Interviewer: The target is a gamma carbonic anhydrase family protein from Oscillospiraceae.

Target sequence: MKKPSIASSVFLAQGAQIVGDVTIGEHSSVWYNAVLRGDCAPIVVGRDTNIQDAAVLHCSQKAPTIVGDGVTVGHTAILHSCTVGNHSLIGMGAIVLDQAVIGKECLIGAGALVTPRTVIPDGSLVVGSPAKVKRTLTQEEKEQLRENALEYLALSQKAMQEN

Starting minibinder sequence: SSPKERRLRRVVLRALLRRIRSNRKFQRLSRRKKRQVLRLARMIIARYDPYLYDEDYDDEYNDEDEAYVEILGGILIDVA

This is the structural model for those sequences.
């Protein structure tokens, strides 16, 4: 099984489990009890991305999970063989399934179920189970997504200093 | 998989790779990163299942496939 490739600036909280073919870019963070299991296919996580407490990234056989830069993956979210564009926020408890593609600067609402093969255009607000595009985000809302990710970057840097 | 599924995957892959290779950001990537992007694209499309949760799926390349290719291509390039 291939070993993870994790940039040295990444914060890894206690209990984070990172297994197999996992790549994580600079300044990203993996929080308490999150699981990234790249045993069936590659998991790629960009830079400045936060994978919050108890989130799970996994894959079907040979079907990668790809997470871009500056993404927030909320507490207990599940990403399974999907692709998430830069600066998107996956709400806590959301589930994003195989072959789903989420564009950049999207907000996936808490608890949303993004069903397989769903294609979410850039800048979408998405809610529900099954998830539906409700509207386009405003520029101010897109800025808030970036600010949230920057807050987690700061938190991770503080956590690294205390550990 | 059926011959129709394999044909559609080839068409989707060709469209995706054409879009990726023509993108200026991709063209500026290192050789290693270019190989990574293309490898991931091939892996994803190899598992593209046009019948997943859609029994009435049209087996011809359509607007949904085009939107998929456009958005996926952009993400793969940006992640590299």
């Amino acid at each position: 099984m291939k070993k993870p490739s994790i940039a040295s600036s990444v914060f890894l909280a206690q209990g984070a489990q990172i297994v197999g073919d996992v790549t994580i870019g600079e300044h990203s963070s993996v929080w308490y009890n999150a699981v990234l299991r790249g045993d069936c296919a590659p998991i790629v996580v960009g830079r400045d991305t936060n994978i919050q407490d108890a989130a799970v990234l996994h894959c079907s056989q040979k079907a990668p999970t790809i997470v871009g830069d500056g993404v927030t993956v909320g507490h207990t979210a599940i990403l399974h063989s999907c692709t998430v564009g830069n600066h998107s926020l996956i709400g806590m408890g959301a589930i994003v399934l195989d072959q789903a593609v989420i564009g950049k600067e999207c907000l996936i609402g808490a608890g949303a179920l993004v069903t397989p093969r769903t294609v979410i255009p850039d800048g979408s607000l998405v809610v529900g189970s099954p998830a539906k595009v409700k509207r386009t985000l405003t520029q101010e809302e897109k800025e808030q997504l970036r600010e949230n990710a920057l807050e987690y970057l700061a938190l991770s840097q503080k956590a690294m200093q205390e550990n | 998989s059926s011959p129709k599924e394999r044909r559609l995957r080839r068409v989707v892959l060709r469209a995706l790779l054409r879009r990726i290779r023509s993108n200026r950001k991709f063209q500026r990537l290192s050789r290693r990163k270019k190989r990574q992007v293309l490898r991931l694209a091939r892996m994803i499309i190899a598992r593209y299942d046009p019948y997943l949760y859609d029994e009435d799926y049209d087996d011809e390349y359509n607007d949904e496939d085009e939107a998929y290719v456009e958005i996926l291509g952009g993400i793969l390039i940006d992640v590299a």

Designer: All structures and binding outcomes here are computed predictions, with no experiments behind them.

Interviewer: Does Y68R give the binder better predicted affinity than the starting design has?

Designer: Yes, better, and it becomes the template for the next design. In the binder's fourth helix, Y68 rests against target V101 and V119. Arginine keeps the V119 contact and forms hydrogen bonds to the target backbone at Q99 and R117. It probably suits this spot because its long stem can lie against a valine while its tip donates bonds to backbone oxygens.

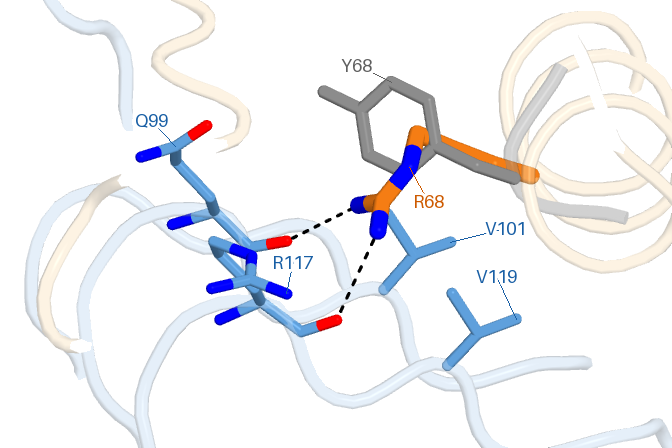
Y68R beside target Q99, V101, R117 and V119, with the old side chain gray, the new one orange and target residues blue. These views use one predicted model apiece and draw its polar contacts as dashes; the text goes by what most predictions agree on, which may be fewer bonds.

Interviewer: I75F: keep or toss, on predicted binding?

Designer: Toss; it worsens sharply. I75, also in helix 4, sits on target T83, V84 and G85. Phenylalanine additionally reaches target I66, V67 and G68, but binder L76 loses I66, and binder P50 loses a backbone hydrogen bond to target R117. The larger ring seems to disturb the fit elsewhere.

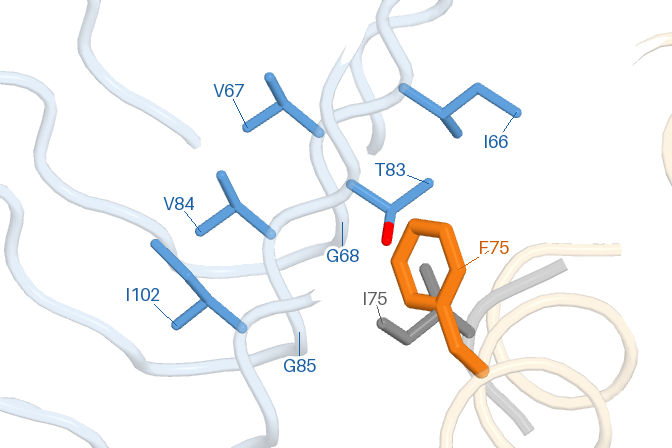
I75F with target I66, V67, G68, T83, V84, G85 and I102.

Interviewer: Does G74R leave predicted binding intact?

Designer: Yes, and it improves it, so the template now carries Y68R/G74R. The helix 4 glycine has no stable partner, whereas arginine forms a salt bridge with target D122. That pairing apparently outweighs the nearby positive charge of target K104 and the loss of binder Y57's contact with target R117.

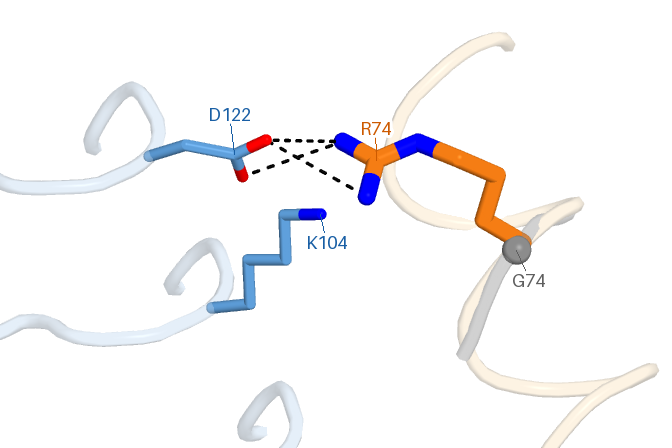
G74R with target K104 and D122.

Interviewer: Is I71R expected to bind more tightly than the template?

Designer: No, less tightly, so I71 stays. This helix 4 isoleucine lies against target V101, while arginine only grazes V101 and the stretch from V119 to D122. Binder Y57 and R68 gain contact with target R117, but L52 loses its backbone hydrogen bond there, and binder E64 leaves target V119. A compact hydrophobic side chain probably fits V101 better.

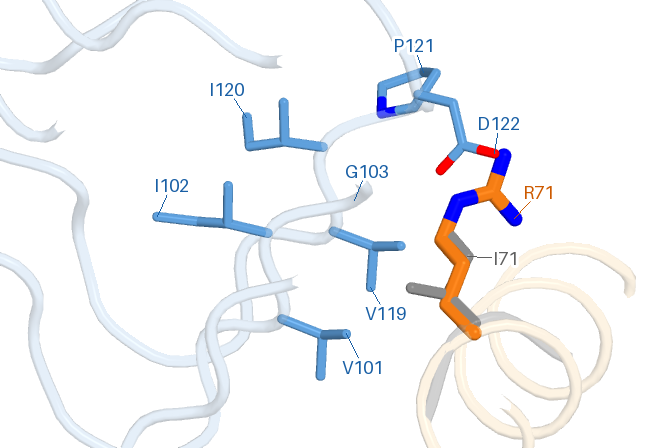
I71R with target V101 to G103 and V119 to D122.

Interviewer: Keep or toss L40A?

Designer: Toss; predicted binding falls a long way. From helix 3, L40 covers a hydrophobic patch made of target P42, P64 and I66. Alanine holds none of these contacts, presumably because it is too short to reach.

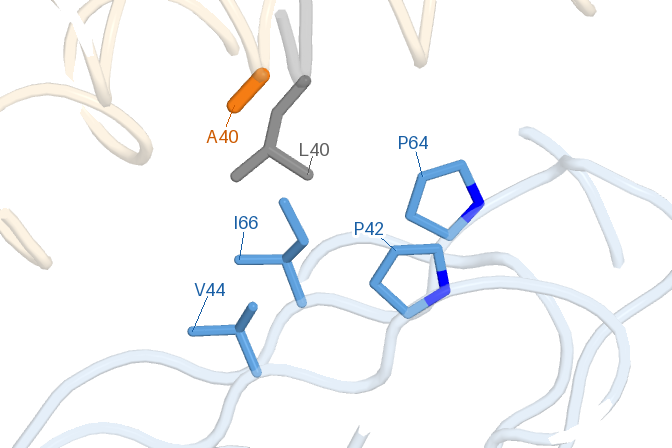
L40A with target P42, V44, P64 and I66.

Interviewer: Does modelled binding hold up with I71F?

Designer: No, it weakens, and the template stands. The ring settles on target V119 and P121 instead of V101. Binder Y57, R74 and V79 pick up contacts, but L52 again loses its backbone bond to target R117. Since arginine and phenylalanine both fall short, shape seems to matter here, and being hydrophobic isn't enough.

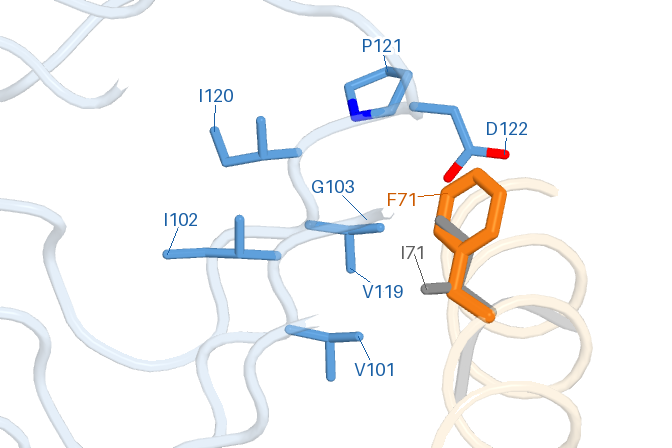
I71F with target V101 to G103 and V119 to D122.

Interviewer: Does D49Y raise predicted affinity above the template's?

Designer: No, it is far poorer, and we drop it. D49 sits in the loop between binder helices 3 and 4, with a backbone hydrogen bond to target Q99. With tyrosine, that bond disappears, the residue merely brushes target R117, and binder L52's bond to R117 goes too. A bulky ring may change how the loop lies.

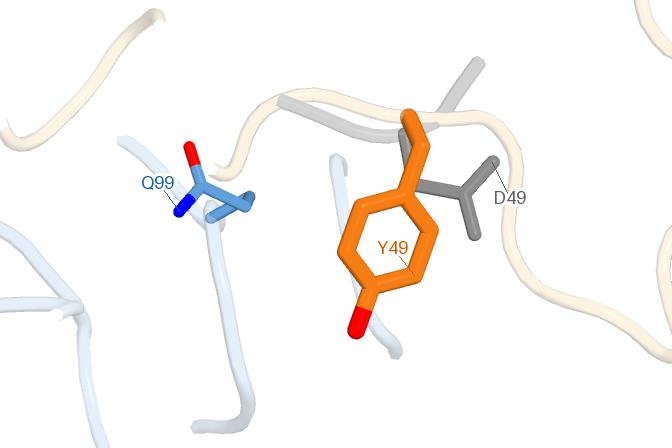
D49Y with target Q99.

Interviewer: I71R/D78E: keep or toss?

Designer: Toss; computed binding worsens. R71 again makes only glancing contacts in place of isoleucine's hold on target V101, and binder E64 again leaves target V119. Farther along helix 4, D78 skims target D69 and N86, while the longer glutamate forms a hydrogen bond to N86. I71R is unfavorable alone, so it is the likely cause.

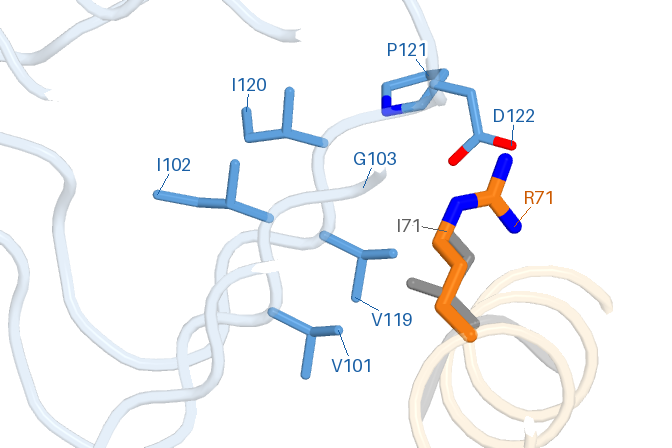
I71R with target V101 to G103 and V119 to D122.

Interviewer: Does D78E by itself leave predicted binding intact?

Designer: Yes, essentially untouched, and the template keeps D78. Glutamate again bonds to target N86, and binder R74 is no longer close to the like charge of target K104. Both look helpful, and the contacts don't explain why no gain follows.

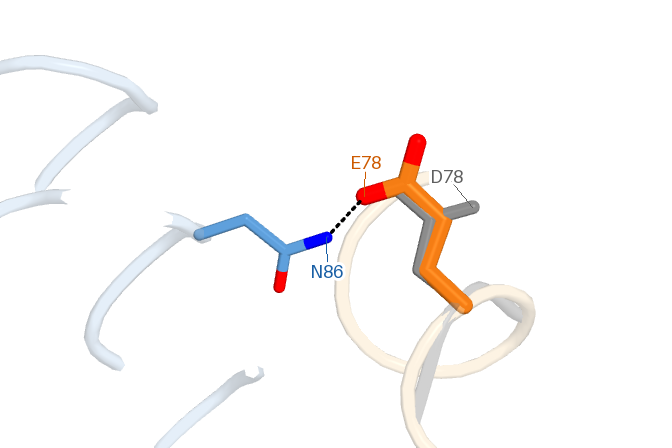
D78E with target N86.

Interviewer: Does Y53L/L72P have better predicted affinity than the template?

Designer: No, far poorer, so neither is kept. In the template, loop residue Y53 touches target P116, and L72 in helix 4 touches target T83. The variant can't be placed reliably on the target, so there are no new contacts to read. Proline lacks the backbone hydrogen a helix needs and may distort helix 4, but this design can't separate the two substitutions.

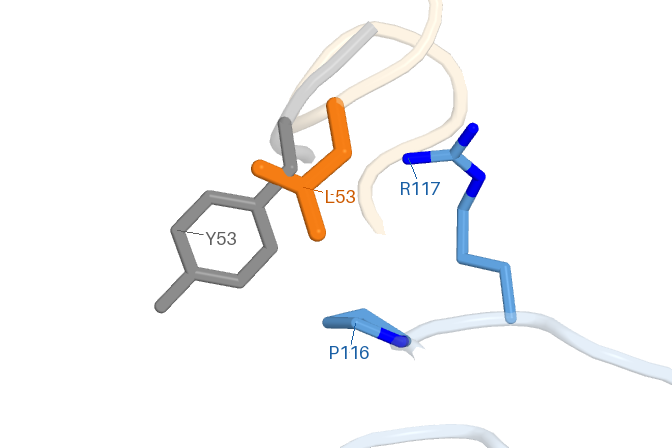
Y53L, laid onto the earlier design's pose, with target P116 and R117.

Interviewer: What about D49F, keep or toss?

Designer: Toss; predicted binding is much worse. Phenylalanine leans on target Q99, replacing the backbone hydrogen bond. Binder V79 gains target G68, but L40 loses target P42 and P64, and binder M43 loses target K62. Both aromatic residues at position 49 come with losses elsewhere, suggesting that a ring in this loop shifts the binder's seating.

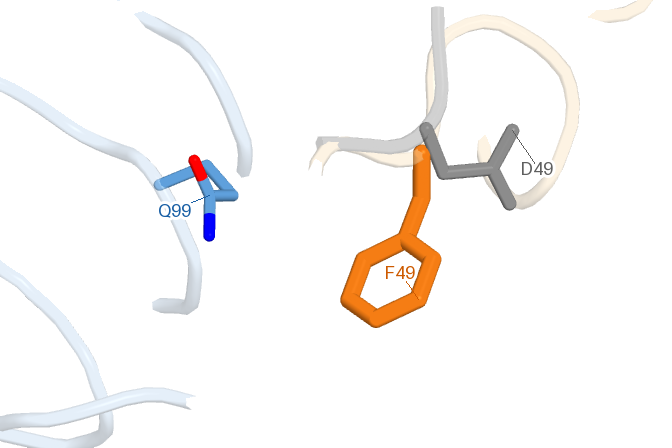
D49F with target Q99.

Interviewer: Does predicted binding survive E5L/Q36R?

Designer: Yes, and it improves, so both join the template. Position 5, in helix 1, has no lasting target contact as either residue. Q36 in helix 3 has none either, but the longer arginine forms a hydrogen bond to target T23. Binder Y48 also gains target R117, and the backbone bond to target Q99 passes from binder D49 to I44, so D49's own bond appears dispensable. R36 is the more visible change, but neither substitution is tested alone, so the credit belongs to the pair.

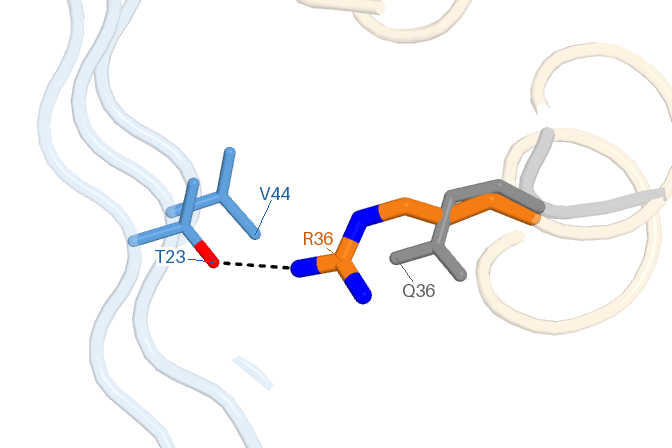
Q36R with target T23 and V44.

Interviewer: Does A67D give better modelled affinity than this template?

Designer: No, about equal, so A67 stays. Both side chains only skim target V119 from helix 4. The position is probably peripheral enough to accept a charge without benefiting from it.

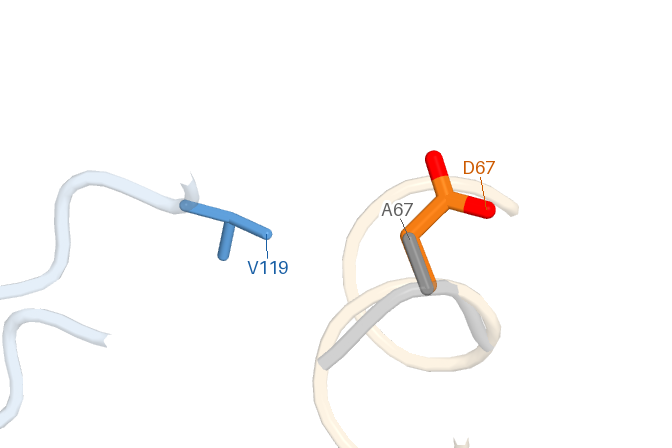
A67D with target V119.

Interviewer: R68N: keep or toss, as far as predicted binding goes?

Designer: Toss; it worsens greatly. R68 bonds to the target backbone at Q99 and R117 and lies against V119, whereas the asparagine variant has no dependable position on the target. Asparagine can donate hydrogen bonds, but is likely too short to span this site.

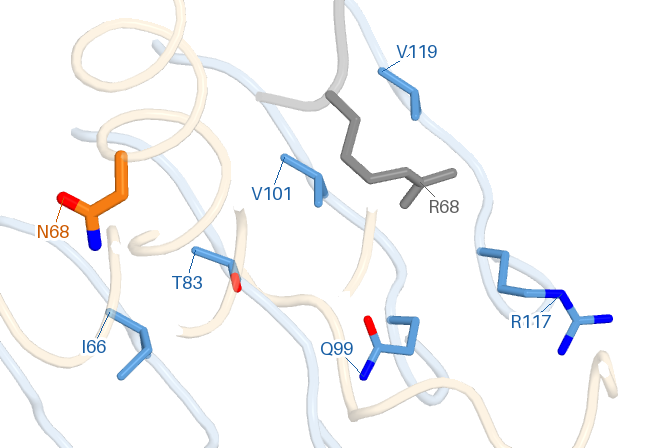
R68N, laid onto the earlier design's pose, with target I66, T83, Q99, V101, R117 and V119.

Interviewer: Does R68M preserve predicted binding?

Designer: No, it impairs it, though less than asparagine does, and R68 stays. Methionine retains target V119 but can't make arginine's hydrogen bonds, and binder I44 loses its bond to target Q99. New contacts with target R117, from binder P50 and Y57 and through a salt bridge from E64, don't compensate. Taken with tyrosine and asparagine, this suggests the site rewards both reach and a tip able to bond to the backbone.

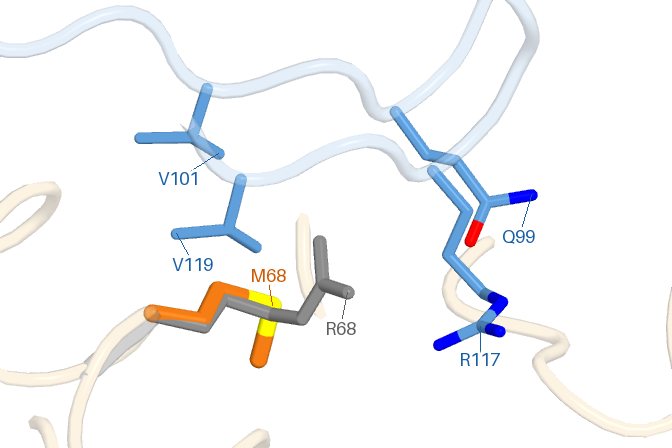
R68M with target Q99, V101, R117 and V119.

Interviewer: Is P50A/E64K predicted to bind better than the template?

Designer: No, far worse, and both are dropped. P50 in the loop lightly touches target R117, while alanine has no consistent contact. In helix 4, K64 meets target V119 just as E64 does, but binder R68 now sits close to the like charge of target R117. Reversing a charge there could add repulsion, and losing proline could loosen the loop; the pair doesn't tell us which matters.

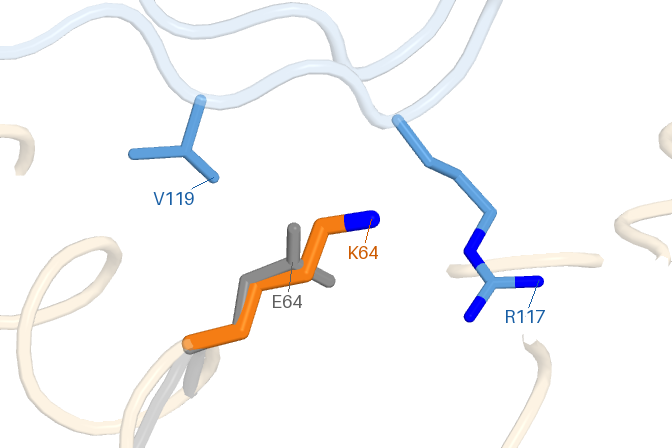
E64K with target R117 and V119.

Interviewer: Which design comes out best overall?

Designer: E5L/Q36R/Y68R/G74R. Its modelled interface is confident, and it is predicted to bind far better than the starting design.

Final sequence: SSPKLRRLRRVVLRALLRRIRSNRKFQRLSRRKKRRVLRLARMIIARYDPYLYDEDYDDEYNDEDEARVEILGRILIDVA

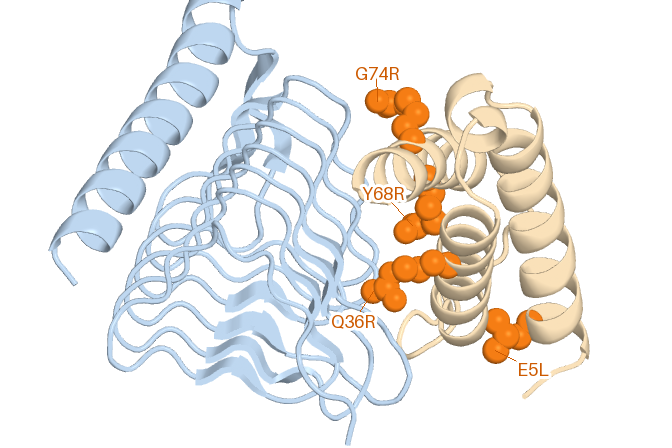
The whole final complex, with the target pale blue, the binder pale orange and side chains that differ from the start as orange spheres.

Interviewer: What does this target want from a binder?

Designer: The predictions favor hydrophobic side chains of the right size along helices 3 and 4. Binder L40 covers target P42, P64 and I66, I71 fits V101, and I75 fits T83 to G85. Binder M43, I44, L72, L76 and V79 extend that surface, though none is varied alone.

Around it, they favor long arginines with specific partners: R68 for the target backbone at Q99 and R117, R74 for target D122 and, less certainly, R36 for target T23. Binder R47, never varied, bonds to the target backbone at Q61. Positions 67 and 78 tolerate the acidic substitutions tried.

They argue against shrinking L40, replacing R68, enlarging I71 or I75, and putting aromatic rings at position 49, as well as the pairs Y53L/L72P and P50A/E64K. In these models, an added contact tends to help only when the rest of the interface stays seated.